# Editing a minibinder against L-asparaginase

The starting design was a 64-residue minibinder directed at L-asparaginase, the enzyme that hydrolyses asparagine.

Target sequence: MKIKILITGGTIDKVYNDLTGELVFKNTHIVDMLNRARSMTDSISEVLFLKDSLAITKEDRQLILSKCLEANENKIVITHGTDTMVETAQLLGRKVKNKTVILFGAMIPYSVNHSDALFNLGFALSSVQTLSKGVYIAMNGRIFEFDKVIKNKIIGVFE

Starting design: SERREGGYIVLTIIAEVDGKSFELTYYFKTEAAAREQVAILREFGDFDQADQLQAAFAEFKAAS

Modelled complex:
Amino acid sequence: MKIKILITGGTIDKVYNDLTGELVFKNTHIVDMLNRARSMTDSISEVLFLKDSLAITKEDRQLILSKCLEANENKIVITHGTDTMVETAQLLGRKVKNKTVILFGAMIPYSVNHSDALFNLGFALSSVQTLSKGVYIAMNGRIFEFDKVIKNKIIGVFE
Amino acid sequence: SERREGGYIVLTIIAEVDGKSFELTYYFKTEAAAREQVAILREFGDFDQADQLQAAFAEFKAAS
């Protein structure tokens, strides 16, 4: 069973820039995370872009969709910023058939202590292998169908 | 170290982490974006991946 990991950025991949005091993108942490977790999953990783989800354009979401449609893999995991993750999930849920697609991210960067990133990666990898065909958000131990979820931006959770 | 249609530069590297190999494929809309990613990797000290990505980009240009 091969899993395709599509990487789009979000907080999960940010690091602290000690010169500017800002969180920035250097590179994806996904391969480091797989190694740290001693992952035995058979996966291939593709970096589509590294953006905050608020900076993701309609063209960017179409790239994500195209990659899901073109993939030979039936199991797809997508890293994505949390603020507009539901928007991408809804697009994919309406258009992608006969595949299991999981969107996930992190509330706290992998590079920061007490990050939820590694937990969410493991959760997403398990979910993509066990859930029926469909598009889901998998965050912080909960599974949401693409059309039955919102991000509560006041308290920072999906519900 | 590959190229794809659709207007994207597609570069594949083998990321080595603690002696383990991971295939990682990058999509760049422009040549400038690819050069910028290489520069960012070097700025943050990720020299092995920067060197590989730069080599993959050079192969893309030579085959173009």

All structures and binding changes described here were predicted by computer, not measured.

The binder's third strand lay alongside a target strand, with Thr25 and Tyr27 making backbone hydrogen bonds to the stretch from target Ser45 to Val47. Binder Val17, Phe22 and Leu24 rested against the target helix bearing Val31 and Asn35, while the binder's first helix met a target loop at Lys26 and Asn27. Each design below made one edit to the template, meaning the best design up to that point.

## 1. K20R

The K20R variant was predicted to bind better than the starting design. On the binder's third strand, Lys20 had only grazed target Asn35, whereas arginine hydrogen-bonded to the backbone of target Ser39. Its long side chain, tipped with several donors, probably reached that loop more easily. The edit entered the template.

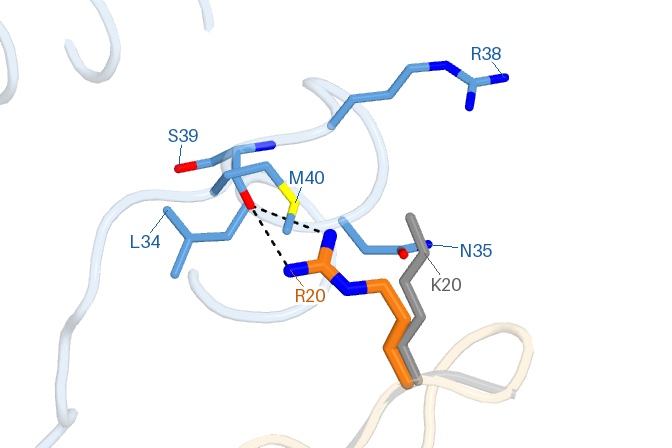
K20R, with the old side chain in gray, the new one in orange, and target residues including Asn35 and Ser39 in blue. Each close-up shows one of several predicted models, with close polar atoms joined by dashes; some don't hold up in repeat predictions, and the text doesn't count them.

## 2. L24Y

Once L24Y was made, the binder was expected to bind far worse. Leu24, on the third strand, had rested against target Val31, and the tyrosine variant could not be placed reliably on the target. The larger, more polar ring may not have fitted there. Leucine stayed.

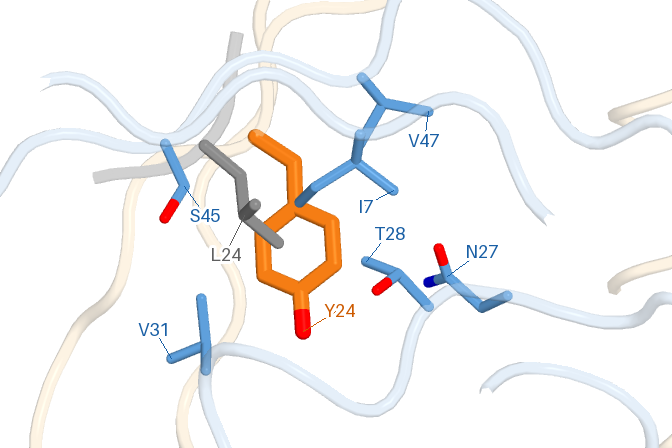
L24Y among target residues including Val31, Ser45 and Val47.

## 3. E36A

With E36A, predicted binding stayed about as before. Neither glutamate nor alanine at this first-helix position made a lasting contact with the target, so removing the charge apparently mattered little. The template was unchanged.

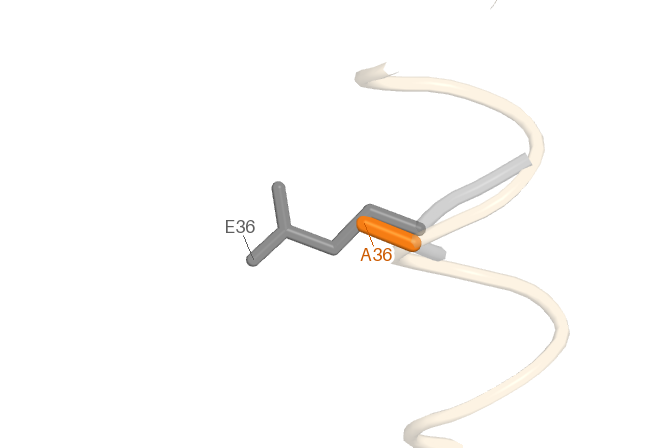
E36A, with no target residue near enough to draw.

## 4. E23T

Modelling E23T suggested essentially unchanged binding. Glu23, on the third strand, had brushed target Ile44 and Ser45, and threonine brushed only Ser45. Such light contacts probably contributed little, and the edit was not kept.

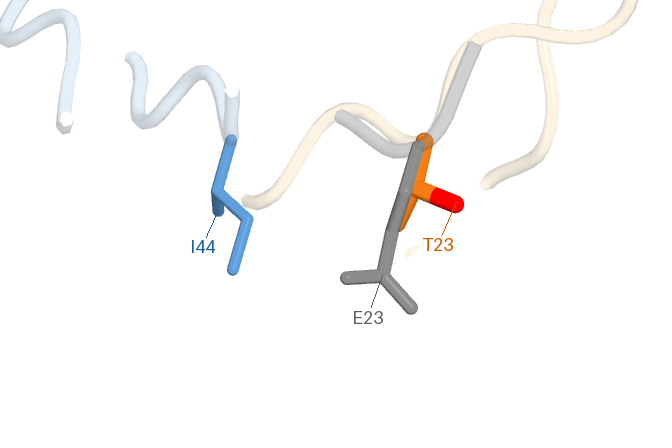
E23T beside target Ile44.

## 5. F22M

The F22M variant performed far worse than the template in the prediction. Phe22, on the third strand, had covered Val31, Leu34 and Asn35 of the target helix. Methionine kept the first two but lost Asn35, and binder Asp18 lost its hydrogen bond to that residue too. Extra packing by binder Leu24 did not compensate. The broad, rigid ring seemed to suit this surface better than a flexible chain, and phenylalanine stayed.

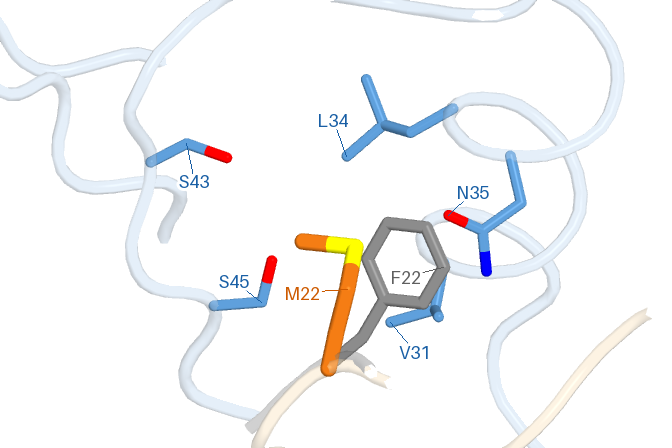
F22M with target residues including Val31, Leu34 and Asn35.

## 6. D46K

After D46K, the binder was expected to bind better. Asp46, in a binder loop, had no stable target partner, but lysine formed a salt bridge with target Asp32. Nearby, binder Gln37 moved its hydrogen bond from the backbone of target Lys26 to Asn27, and binder Leu41 eased away from Asn27, while the third strand gained packing. Placing a positive charge opposite the acid was the likeliest source of the gain. The edit was carried forward.

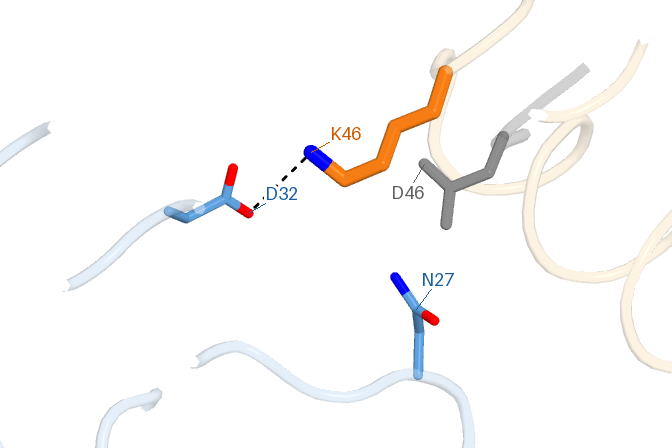
D46K near target Asn27 and Asp32.

## 7. F44E

With F44E, the binder was predicted to hold the target more tightly. Phe44, on the first helix, had leaned on target Lys26, whereas glutamate hydrogen-bonded to target Asn27. An acidic group plausibly suited this polar, lysine-bearing loop better than a hydrophobic ring. F44E joined K20R and D46K in the template.

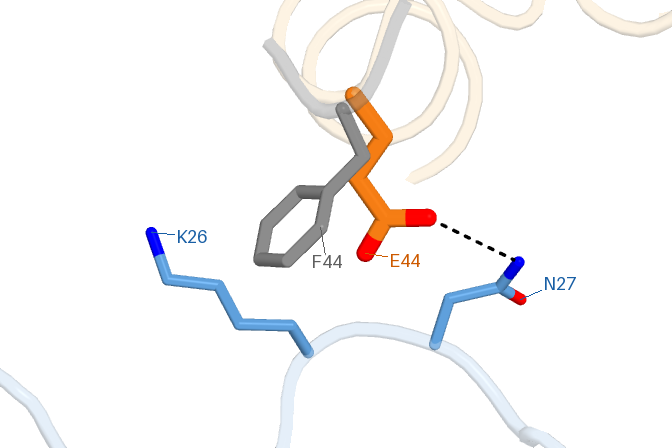
F44E beside target Lys26 and Asn27.

## 8. V17E

Modelling V17E suggested far poorer binding. Like valine, glutamate at this second-strand position lay against target Asn35, but it also brought a negative charge close to target Asp32. Repulsion was a likely cause, although the salt bridge from binder Lys29 to target Glu59 also disappeared. Valine was retained.

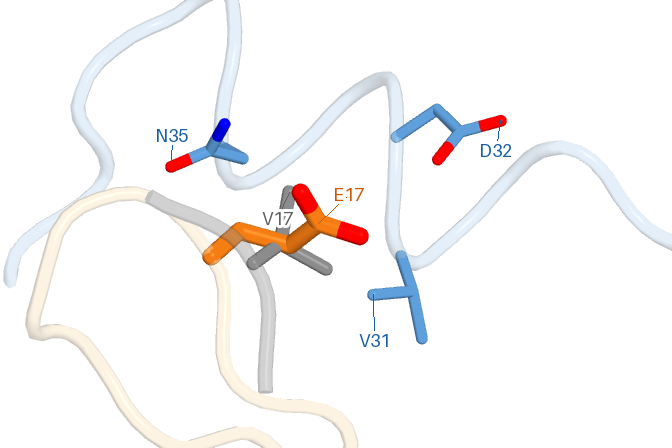
V17E with target Val31, Asp32 and Asn35.

## 9. Q37M

The Q37M variant was predicted to perform on par with the template. On the first helix, methionine replaced glutamine's hydrogen bond to target Asn27 with packing. Binder Arg3 came near the like-charged target Lys67, and binder Lys29 again lost its salt bridge, suggesting that this bridge was dispensable. The edit was not adopted.

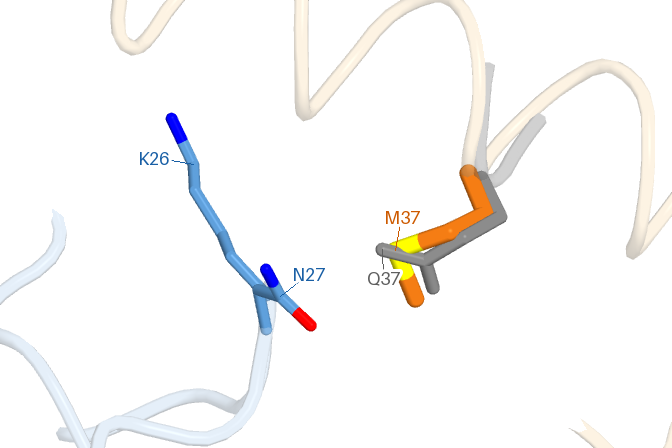
Q37M next to target Lys26 and Asn27.

## 10. E16R

Once E16R was made, the binder was expected to bind about equally well. Neither side chain at this second-strand position engaged the target consistently, which probably explained why even a charge reversal was tolerated. The template kept Glu16.

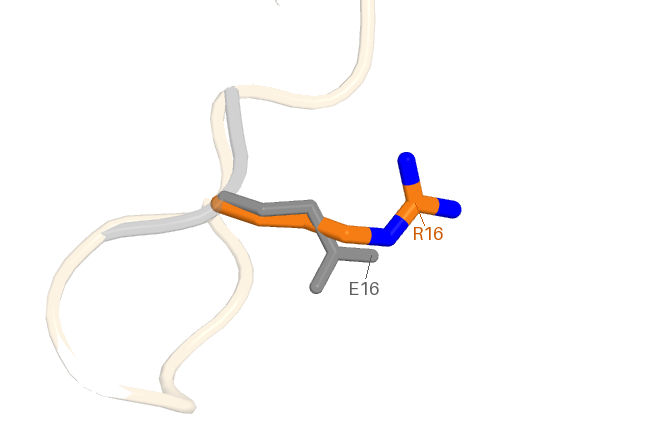
E16R, with no target residue within drawing distance.

## 11. Y8L

With Y8L, modelled binding remained much the same. Leucine on the second strand sat against target Leu63 as tyrosine had, so an aromatic ring seemed unnecessary. Binder Lys29 lost its bridge to target Glu59 and approached target Lys51, without evident net cost. Tyrosine stayed.

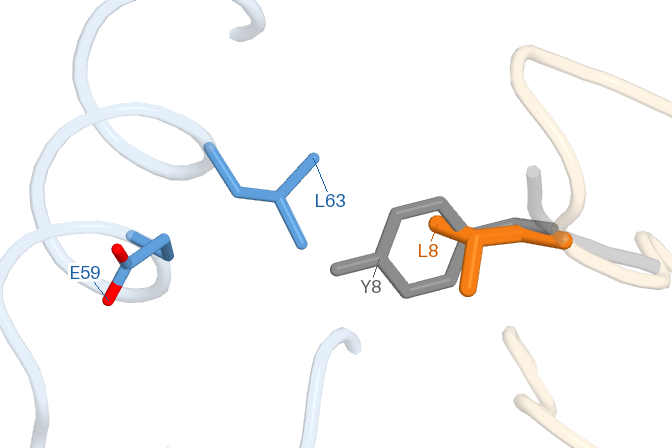
Y8L near target Glu59 and Leu63.

## 12. A33Q

Modelling A33Q suggested no real change in binding. Ala33, on the first helix, had no persistent target contact, and the longer glutamine found none either. The edit was left out.

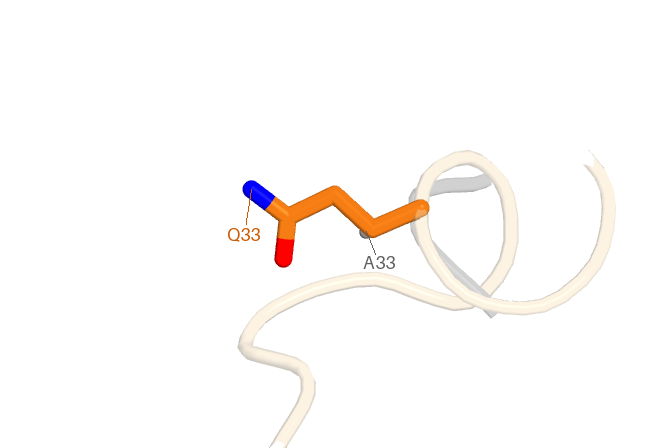
A33Q, with no target residue close enough to show.

## 13. E5D

The E5D variant roughly matched the template in predicted binding. Both acids at this first-strand position paired with target Lys67 while lying near the like-charged target Glu70. Binder Glu44 lost its hydrogen bond to target Asn27, hinting that this bond alone did not explain the benefit of F44E. The template kept Glu5.

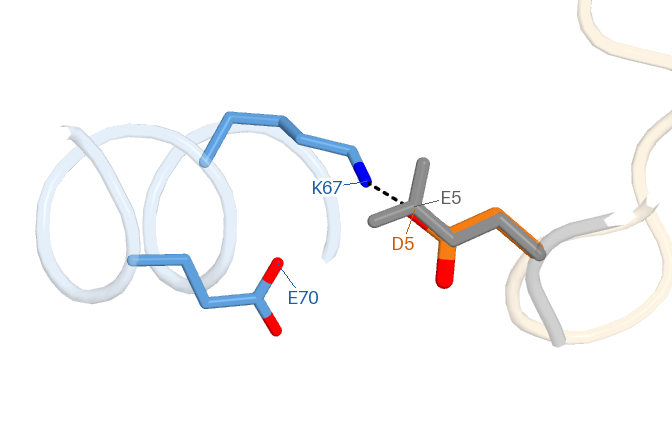
E5D with target Lys67 and Glu70.

## 14. L41H

After L41H, the binder was expected to bind about as well as before. Leu41, on the first helix, had only skimmed target Asn27, and histidine hydrogen-bonded to it. A new bond can merely replace one to water, which may be why it brought no clear gain. The edit was not kept.

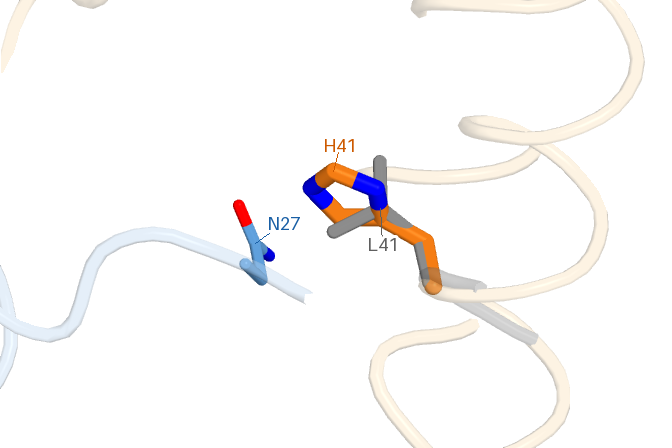
L41H beside target Asn27.

## 15. R20M

With R20M, the binder was predicted to hold the target less tightly. The hydrogen bond from this third-strand position to the backbone of target Ser39 vanished, leaving faint contacts with target Asn35, Ser39 and Met40. Methionine offered length but no side-chain donor or charge, which probably accounted for the loss. Arginine stayed.

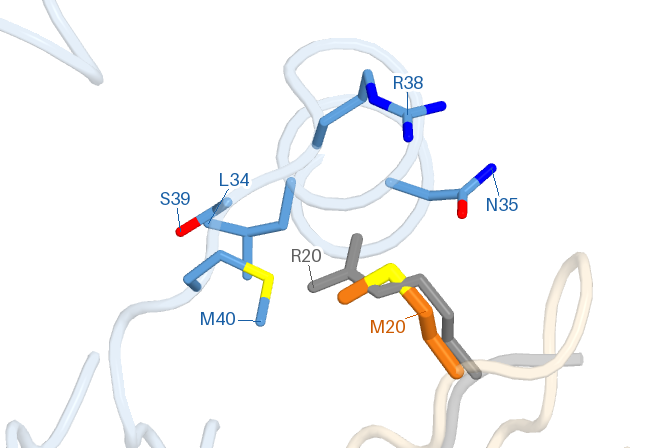
R20M with target residues including Asn35, Ser39 and Met40.

## 16. Y26W

Modelling Y26W suggested similar binding. On the third strand, tryptophan kept tyrosine's contact with target Val47 and traded the hydrogen bond to target Asn27 for packing against target Thr28. Binder Tyr27 and Glu44 gained packing, and binder Gln37 switched back to the backbone of target Lys26. These exchanges appeared to balance, and the template kept tyrosine.

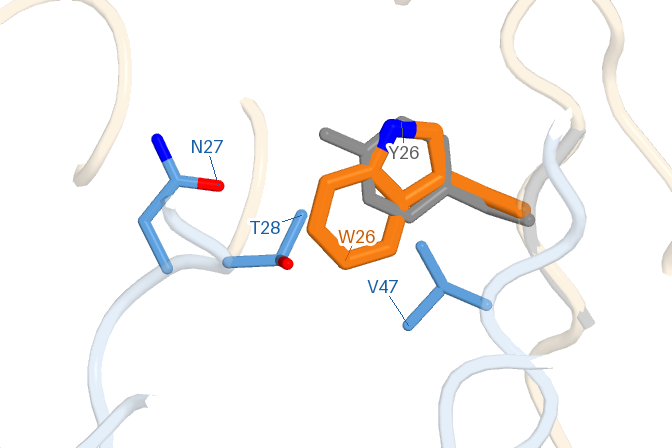
Y26W among target Asn27, Thr28 and Val47.

## 17. V17I

The V17I variant was computed to perform on par with the template. Isoleucine extended this second-strand contact from target Asn35 to Val31 and Asp32, and binder Arg20 gained a hydrogen bond to Asn35. Tolerance of a larger neutral residue supported charge as the problem with V17E, but the added contacts brought no clear benefit. Valine remained.

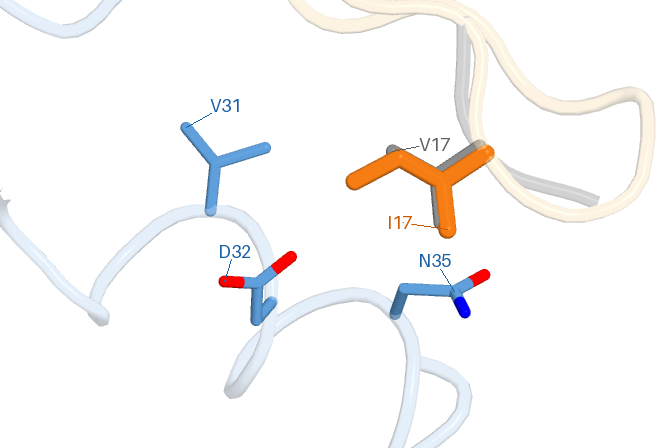
V17I near target Val31, Asp32 and Asn35.

## 18. R20H

Once R20H was made, the binder was expected to bind worse. Histidine lost arginine's bond to the backbone of target Ser39 and made only glancing contact with target Asn35. Although it can donate a hydrogen bond, it was probably too short to span the gap from the third strand. Arginine was retained.

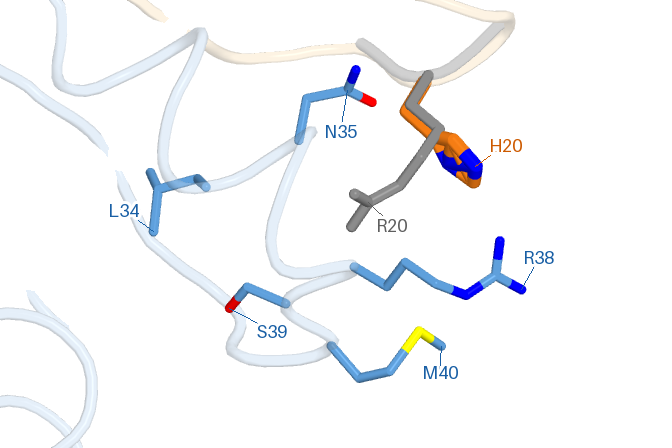
R20H with target residues including Asn35 and Ser39.

## 19. L24K

With L24K, predicted binding was far weaker. Leu24 had nestled against target Val31 and Ser45, and the lysine variant had no dependable bound arrangement from which to read contacts. Burying a charge beside the paired strands was plausibly costly. Together with L24Y, this pointed to a snug, nonpolar site, and leucine stayed.

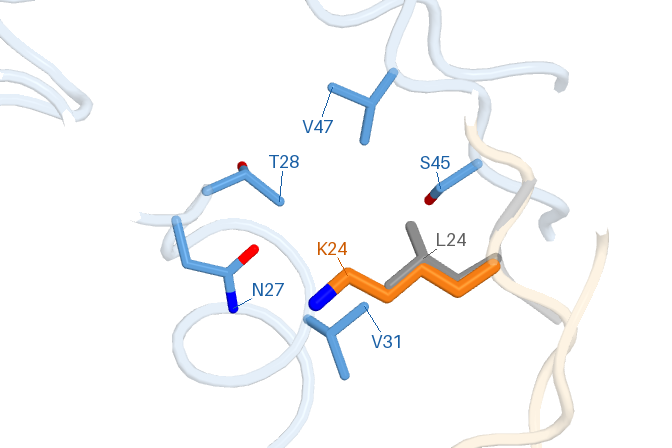
L24K laid onto the template's pose, with target residues including Val31, Ser45 and Val47.

## The final design

The best design overall was design 7, which combined K20R, D46K and F44E. It was predicted to bind far better than the start, and its interface was modelled with confidence.

Final sequence: SERREGGYIVLTIIAEVDGRSFELTYYFKTEAAAREQVAILREEGKFDQADQLQAAFAEFKAAS

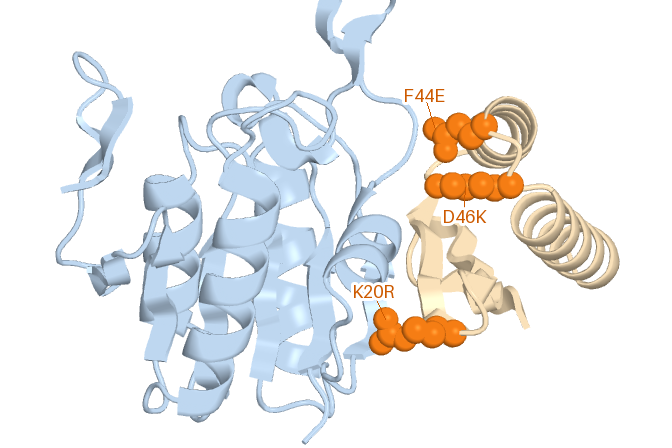
The whole final complex, with the target in pale blue, the binder in pale orange and the side chains changed by K20R, F44E and D46K as orange spheres.

## What this target wants from a binder

The predictions favored a binder whose third strand paired, through the backbones of residues 23, 25 and 27, with target Ser45 and Val47. Beside that pairing, they favored hydrophobic side chains against the target helix: an aromatic Phe22, an aliphatic Leu24, and valine or isoleucine at position 17.

Around this core, they favored polar binder residues matched to their surroundings: arginine at 20 to reach the backbone of target Ser39, lysine at 46 opposite target Asp32, and glutamate at 44 by target Lys26 and Asn27. Binder positions 5, 8, 16, 23, 26, 33, 36, 37 and 41 each tolerated the one alternative tried, without clear gain.

The predictions weighed most heavily against tyrosine or lysine at binder position 24, methionine in place of the ring at 22, and glutamate at 17, close to target Asp32. Less severely, they disfavored side chains at 20 that did not hydrogen-bond to the target's backbone.